The target is a DUF4926 domain-containing protein from Nostocales.

Target sequence: MTPNENNNSTPIEKDDLVGLNRDIDENLKEGLVGKVEECDQDGFEVKFPLPGDKDLSAKLPREDIDFLVGTKQLENENKS

Starting nanobody, numbered sequentially rather than by an antibody scheme: QVQLVESGGGLVQPGGSLRLSCVDSRSSSRLGNYNWYRQAPGKERELVAALLPVGRPTYADSVKGRFTISRDNAKNTVYLQMRDLKPEDTAVYYCNLIDYITMRASPWGQGTQVTVSS

Co-folded model of the target and the binder:
Amino acid sequence: MTPNENNNSTPIEKDDLVGLNRDIDENLKEGLVGKVEECDQDGFEVKFPLPGDKDLSAKLPREDIDFLVGTKQLENENKS
Amino acid sequence: QVQLVESGGGLVQPGGSLRLSCVDSRSSSRLGNYNWYRQAPGKERELVAALLPVGRPTYADSVKGRFTISRDNAKNTVYLQMRDLKPEDTAVYYCNLIDYITMRASPWGQGTQVTVSS
Repeated sequence: MTPNENNNSTPIEKDDLVGLNRDIDENLKEGLVGKVEECDQDGFEVKFPLPGDKDLSAKLPREDIDFLVGTKQLENENKS
Repeated sequence: QVQLVESGGGLVQPGGSLRLSCVDSRSSSRLGNYNWYRQAPGKERELVAALLPVGRPTYADSVKGRFTISRDNAKNTVYLQMRDLKPEDTAVYYCNLIDYITMRASPWGQGTQVTVSS
């Protein structure tokens, strides 16, 4: 049973899409969407692709991010 | 080859409304988010609104409650509805698409000028 997969209590895994739920600094603002590159006990390494040559990466604790889309859902959406 | 084209800007008085359009000529990516950015003279381009793959919008604090992002898939068009416009909203507005399968962003277009002046 996986009743928590569809909300913010869902475990966040590598390659999931997440959103910032608050401002972190001048470059990382609430609402920015990124992809999880790594997970460990200290948090999540998230890559935020931006236009041009500016990619941002940050190590973020779970409380700063919300689960948005899992990798399996992304693959299914691409195939539709 | 991928080109997003912005339109709908103009000159408007404070408190007025405009609806910007962003046409996605490729219509191939459903697994990305569409973003509106703006750039005022002498300032860096900043994120204004984003529409996620699952349809959940996000907004910069300065525009929450006044701007609404939406998409019409039949027209391959993303809109930014702007209400209660203020002089600080004056900027060139740009849209782009970030494809989260490829991790690529579309190149910047020409943008559309919004000028809010009394």

All structures and binding effects here are predicted from modelled complexes, not measured.

Q: Does the nanobody gain any binding from Y100->K, in CDR3?

A: No, it is a predicted liability. A flexible cation replaces an aromatic ring, but neither version docks reliably, so contacts cannot say why. The starting design remains the reference.

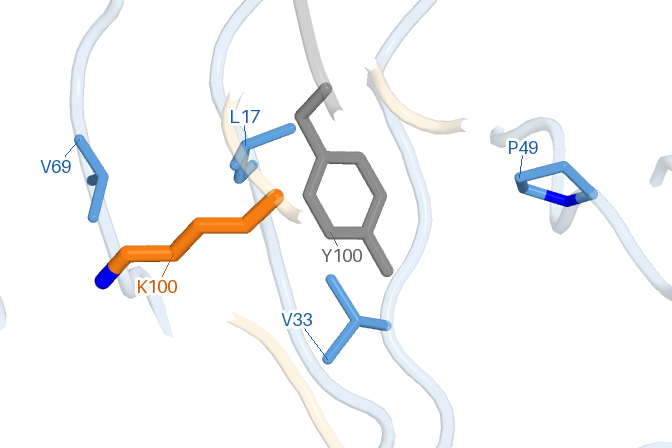
Y100->K with target L17, V33, P49 and V69; the old side chain is gray, the new one orange and the target's residues blue. Only one of the repeated predictions is pictured each time, with dashes for its possible hydrogen bonds; the discussion ignores those that don't recur across predictions.

Q: How does Y100->Q rate as a modification?

A: Harmful, by prediction, and it is dropped. The docking remains uncertain, but with lysine and neutral glutamine both faring worse, the ring may matter.

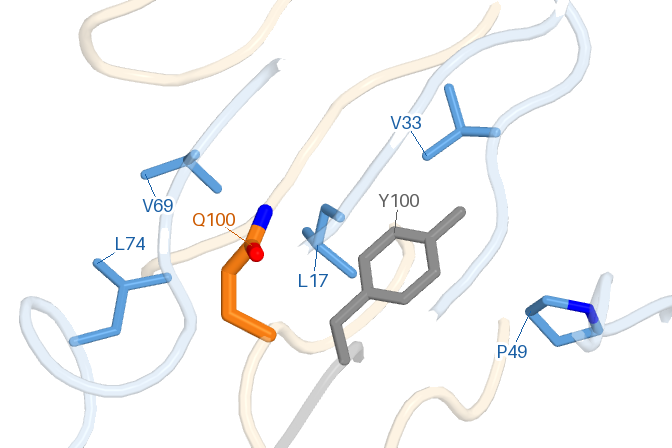
Y100->Q with target L17, V33, P49, V69 and L74.

Q: What would you expect L31->A, in CDR1, to do to binding?

A: Probably nothing. Trimming the leucine leaves the nanobody without a dependable placement, and the reference stands.

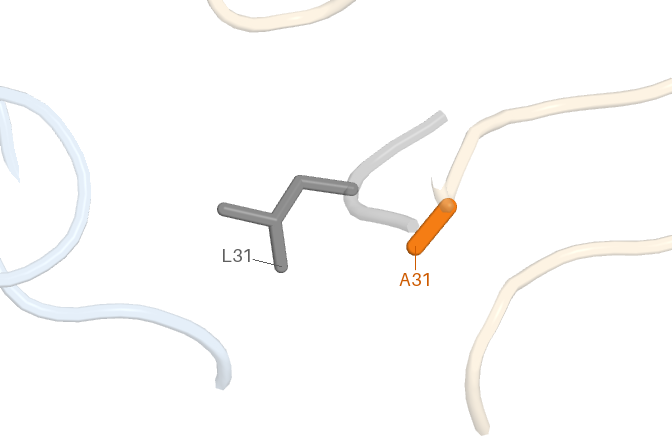
L31->A, with the old binder laid onto the new pose and no target residue near enough to draw.

Q: Is there any benefit from I101->M + M103->Q, both in CDR3?

A: None; the pair is predicted to hurt and is dropped. With no trustworthy complex to inspect, neither mutation can be singled out.

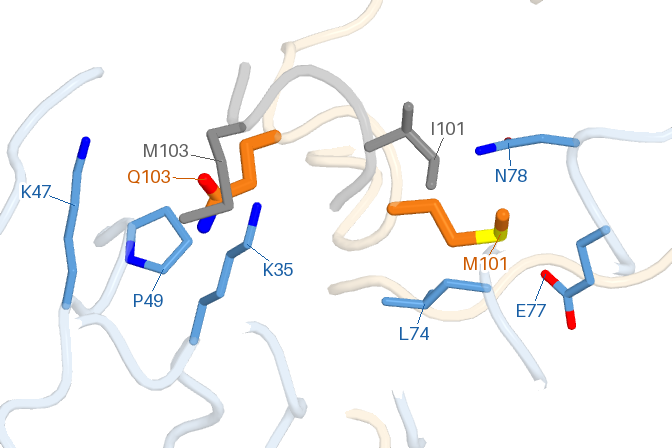
I101->M + M103->Q with target K35, K47, P49, L74, E77 and N78.

Q: How would you rate T58->H, in CDR2?

A: Neutral, the prediction suggests. The larger polar side chain does not settle the docking, so T58 stays.

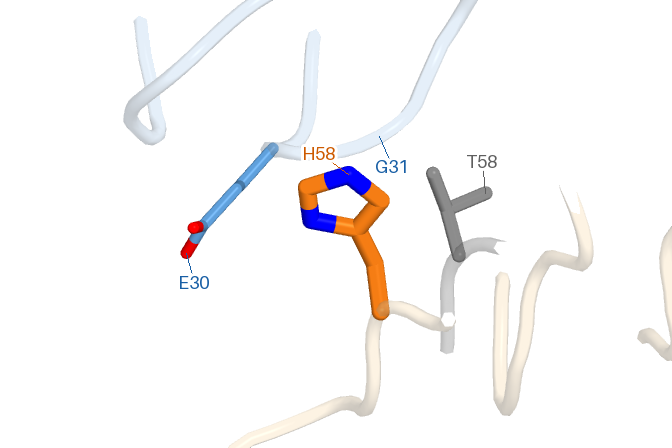
T58->H with target E30 and G31.

Q: What should N33->F, in CDR1, do to binding strength?

A: It is predicted to strengthen it. The nanobody now takes a well-defined position, with the phenylalanine against target L17 and V33. These hydrophobic strand residues plausibly suit a nonpolar ring better than an amide. This design becomes the reference.

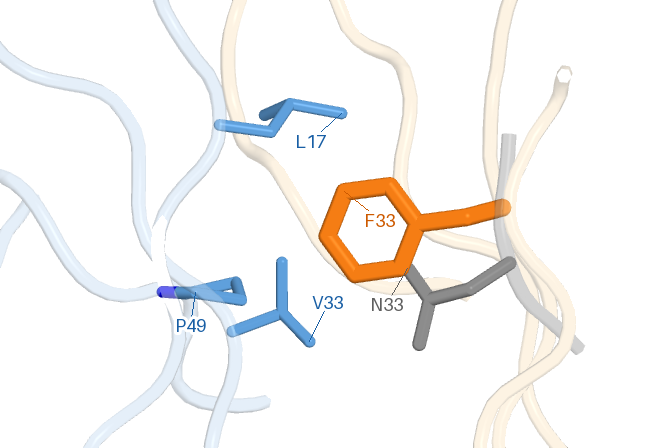
N33->F with target L17, V33 and P49.

Q: Does L52->V, in CDR2, bring any benefit?

A: No, it is a large predicted liability. The leucine nestles against target V33, L68 and V69, and with valine the docking turns uncertain again. A shorter side chain, branched next to the backbone, probably cannot fill that patch. L52 stays.

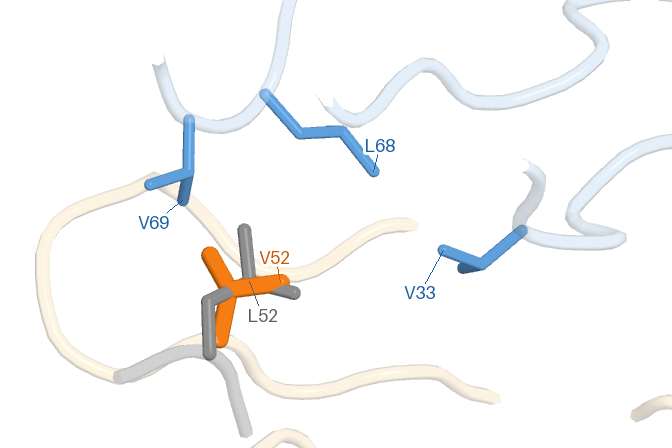
L52->V with target V33, L68 and V69.

Q: How does L52->V + M103->L rate?

A: Very harmful, by prediction, and it is discarded. In the reference, binder M103 lies along target G34, K35, K47 and P49, but the variant has no reliable placement. L52->V does comparable damage alone, so this says little about leucine at 103.

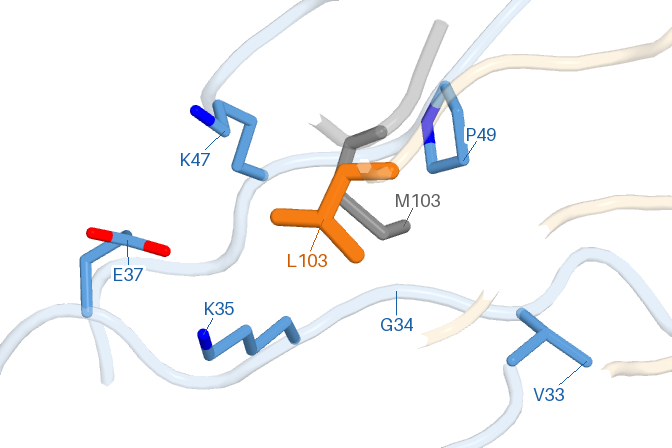
M103->L with target V33, G34, K35, E37, K47 and P49.

Q: What would you expect from A50->T, in CDR2?

A: Probably stronger binding. Alanine only grazes target V33, whereas threonine sits firmly against it, and binder P53 now meets target L17. The extra bulk seems to fill out the hydrophobic contact. The reference now carries F33 and T50.

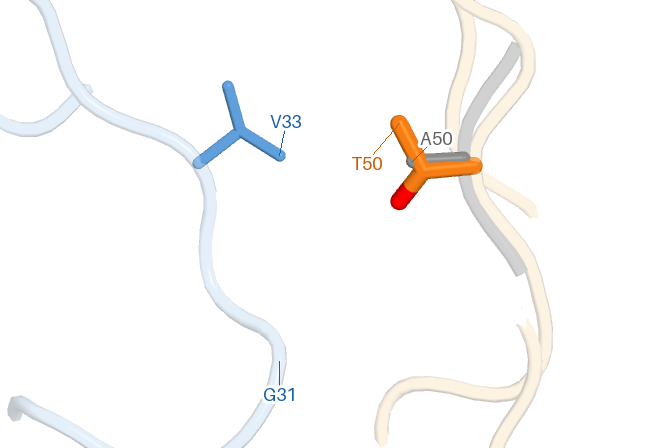
A50->T with target G31 and V33.

Q: Is anything gained with Y100->W?

A: No, predicted binding falls sharply. The tyrosine hydrogen-bonds to the backbone of target D15 and rests against L17, K35 and L74, while its own backbone bonds to K35. Tryptophan keeps that backbone bond and L74, and reaches N78, but gives up D15 and L17. Binder L31 also leaves target L74, and binder I101 loses its backbone bond to K35. The bulkier ring, lacking a hydroxyl, apparently fits poorly. Y100 stays.

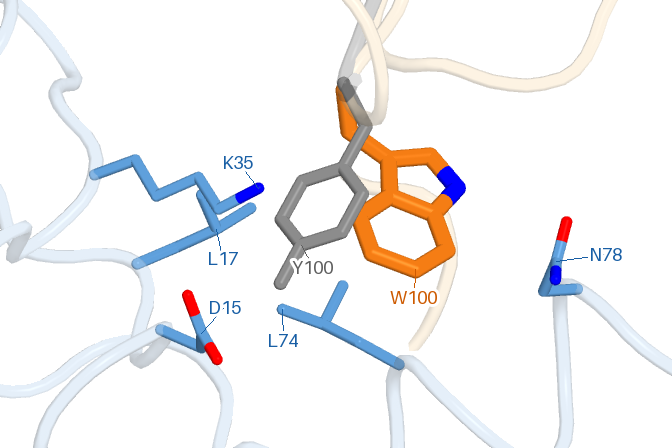
Y100->W with target D15, L17, K35, L74 and N78.

Q: How would you rate F33->V?

A: Harmful, according to the prediction. The valine only brushes target L17, and the nanobody shifts. Binder T50 and L52 come off target V33, while Y100 gains contact with target V33 and G34. Binder D61 moves away from the like-charged target E30, but any relief falls short. A large side chain seems to hold this patch in register, and F33 is retained.

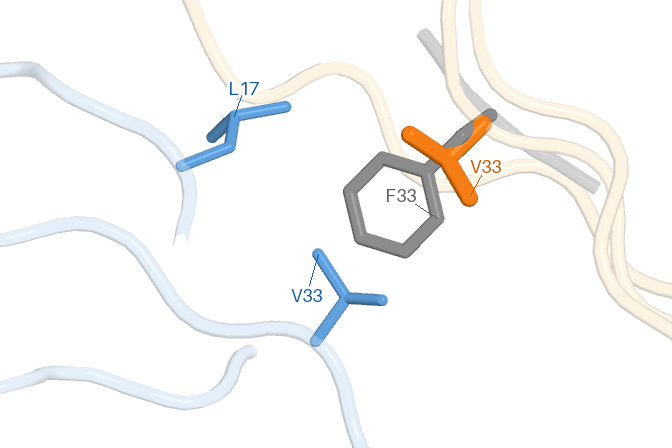
F33->V with target L17 and V33.

Q: What should M103->D do to binding?

A: Little or nothing is expected. Aspartate gives up the methionine's contacts with target G34 and P49, keeps K47 and forms a salt bridge with K35, but sits near the negative E37. Binder A105 gains target P49, L50 and P51, while I101 loses its backbone bond to K35. The gains and losses appear to cancel, and M103 stays.

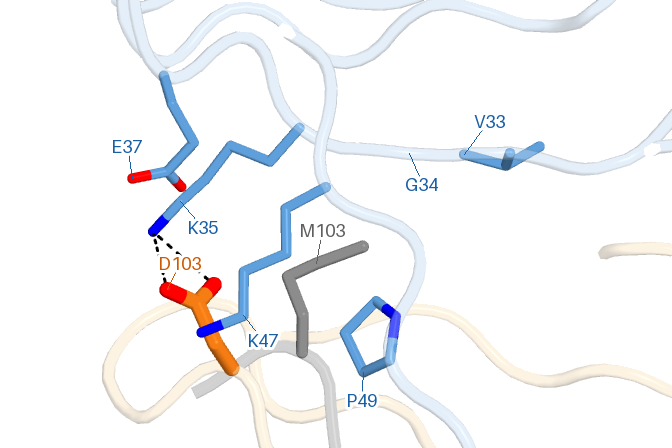
M103->D with target V33, G34, K35, E37, K47 and P49.

Q: Any benefit from T50->V + Y100->H?

A: None; the pair is a predicted liability and is dropped. Valine meets target V33 much as threonine does. Histidine keeps target L74 and the backbone bond to K35, and adds a hydrogen bond to N78, but loses D15 and L17. Binder L31 also leaves L74. These losses echo those with tryptophan and point to position 100, though neither mutation is tested alone.

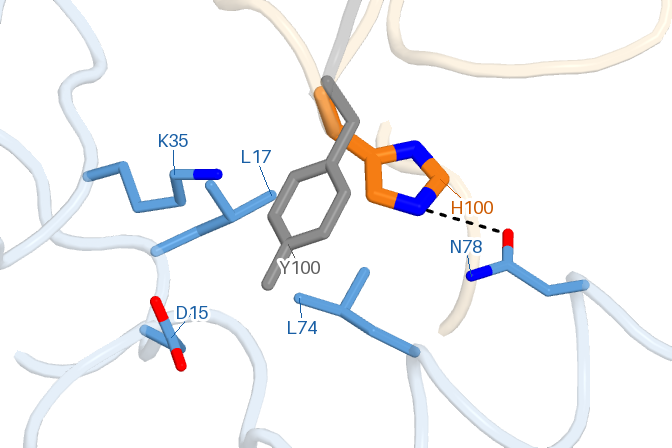
Y100->H with target D15, L17, K35, L74 and N78.

Q: How does I101->L rate?

A: Neutral, by prediction. Both residues bond to target K35 through their backbone, which plausibly makes the swap unimportant. The reference is unchanged.

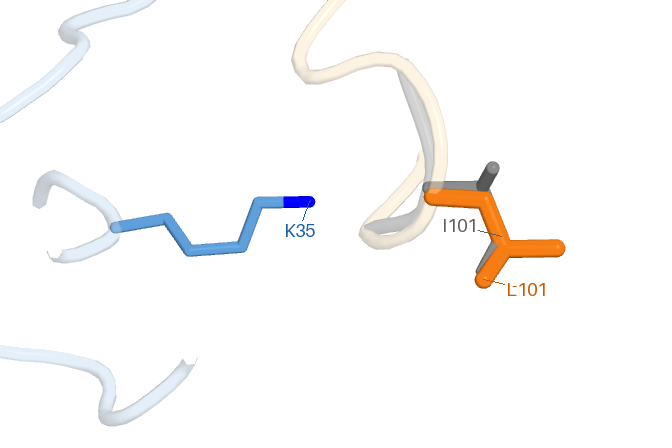
I101->L with target K35.

Q: What would you expect L52->N to do?

A: Probably weaken binding a great deal. The leucine's fit against target V33, L68 and V69 gives way to uncertain docking. Asparagine is similar in size but polar; taken with the valine result, this suggests the patch needs both reach and hydrophobicity. L52 stays.

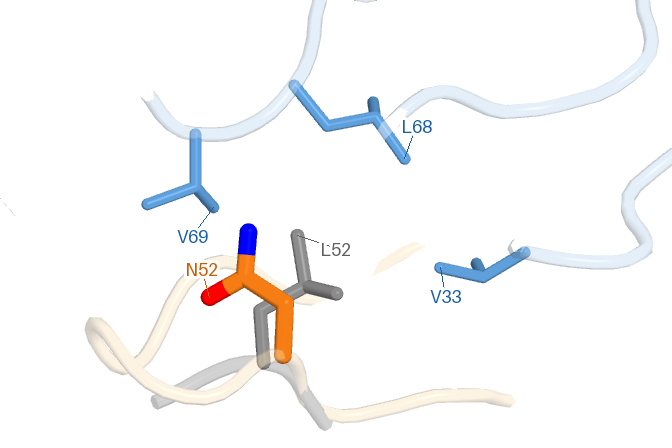
L52->N with target V33, L68 and V69, the variant laid onto the earlier design's pose.

Q: Is there any benefit from S29->N + I101->D?

A: Yes, a predicted benefit. Position 29, in CDR1, has no lasting target contact either way, and D101 keeps the backbone bond to target K35. The visible changes lie elsewhere: binder R104 gains salt bridges with target D53 and D55 and leans against K54, while binder W108 leaves target P51. CDR3 may settle differently, but neither mutation can take the credit alone. Both enter the reference.

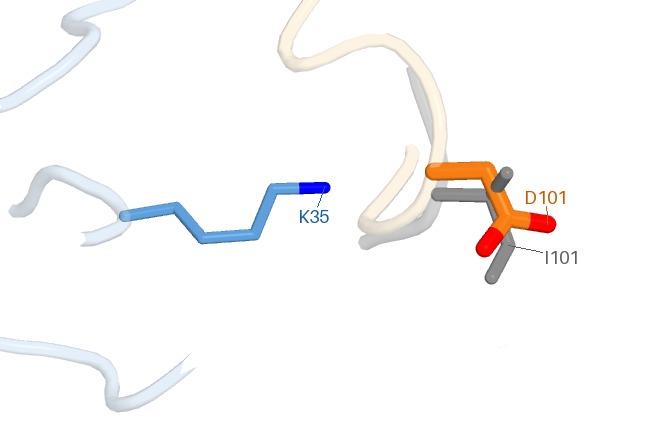
I101->D with target K35.

Q: How would you rate T50->A + M103->L?

A: Very harmful, by prediction, and it is not kept. In this reference T50 only skims target V33, as does alanine. Leucine retains target K35 and K47 but misses G34 and P49. Binder P53 leaves target L17, and R104 loses its close fit and hydrogen bond with target D53. New contacts from binder F33, Y37 and L47, to target P49, P51 and L32 respectively, do not appear to compensate. The blame cannot be divided between the mutations.

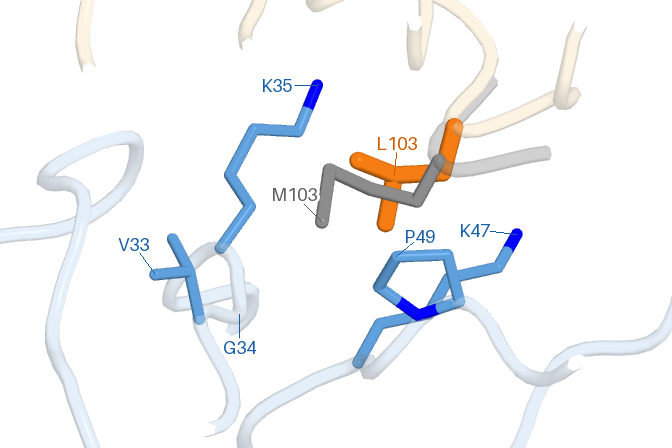
M103->L with target V33, G34, K35, K47 and P49.

The best design overall carries S29->N + N33->F + A50->T + I101->D. It is predicted to bind far better than the start, with a confidently modelled interface.

Final sequence: QVQLVESGGGLVQPGGSLRLSCVDSRSSNRLGFYNWYRQAPGKERELVATLLPVGRPTYADSVKGRFTISRDNAKNTVYLQMRDLKPEDTAVYYCNLIDYDTMRASPWGQGTQVTVSS

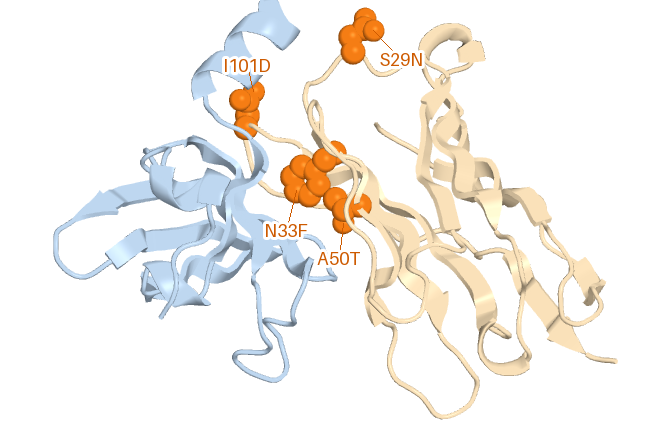
The whole final complex, with the target pale blue, the binder pale orange and side chains that differ from the start as orange spheres.

The predictions favor a binder that covers the target's hydrophobic strand residues L17, V33, L68 and V69. That calls for a large nonpolar side chain such as phenylalanine at binder position 33 and leucine at 52, with threonine preferred over alanine at 50. Binder L31, P53 and V54 extend the contact onto the target helix around L74.

In CDR3, they favor tyrosine at 100, which combines contact with target L17, K35 and L74 with a hydrogen bond to D15. Position 101 binds target K35 through its backbone and accepts several side chains. At 103, methionine spans target G34, K35, K47 and P49, though aspartate does about as well in the design where it is tried. Positively charged R104 complements target D53 and D55.

The changes to avoid, on these predictions, are shrinking binder F33, shortening L52 or making it polar, and replacing Y100, even with another aromatic residue.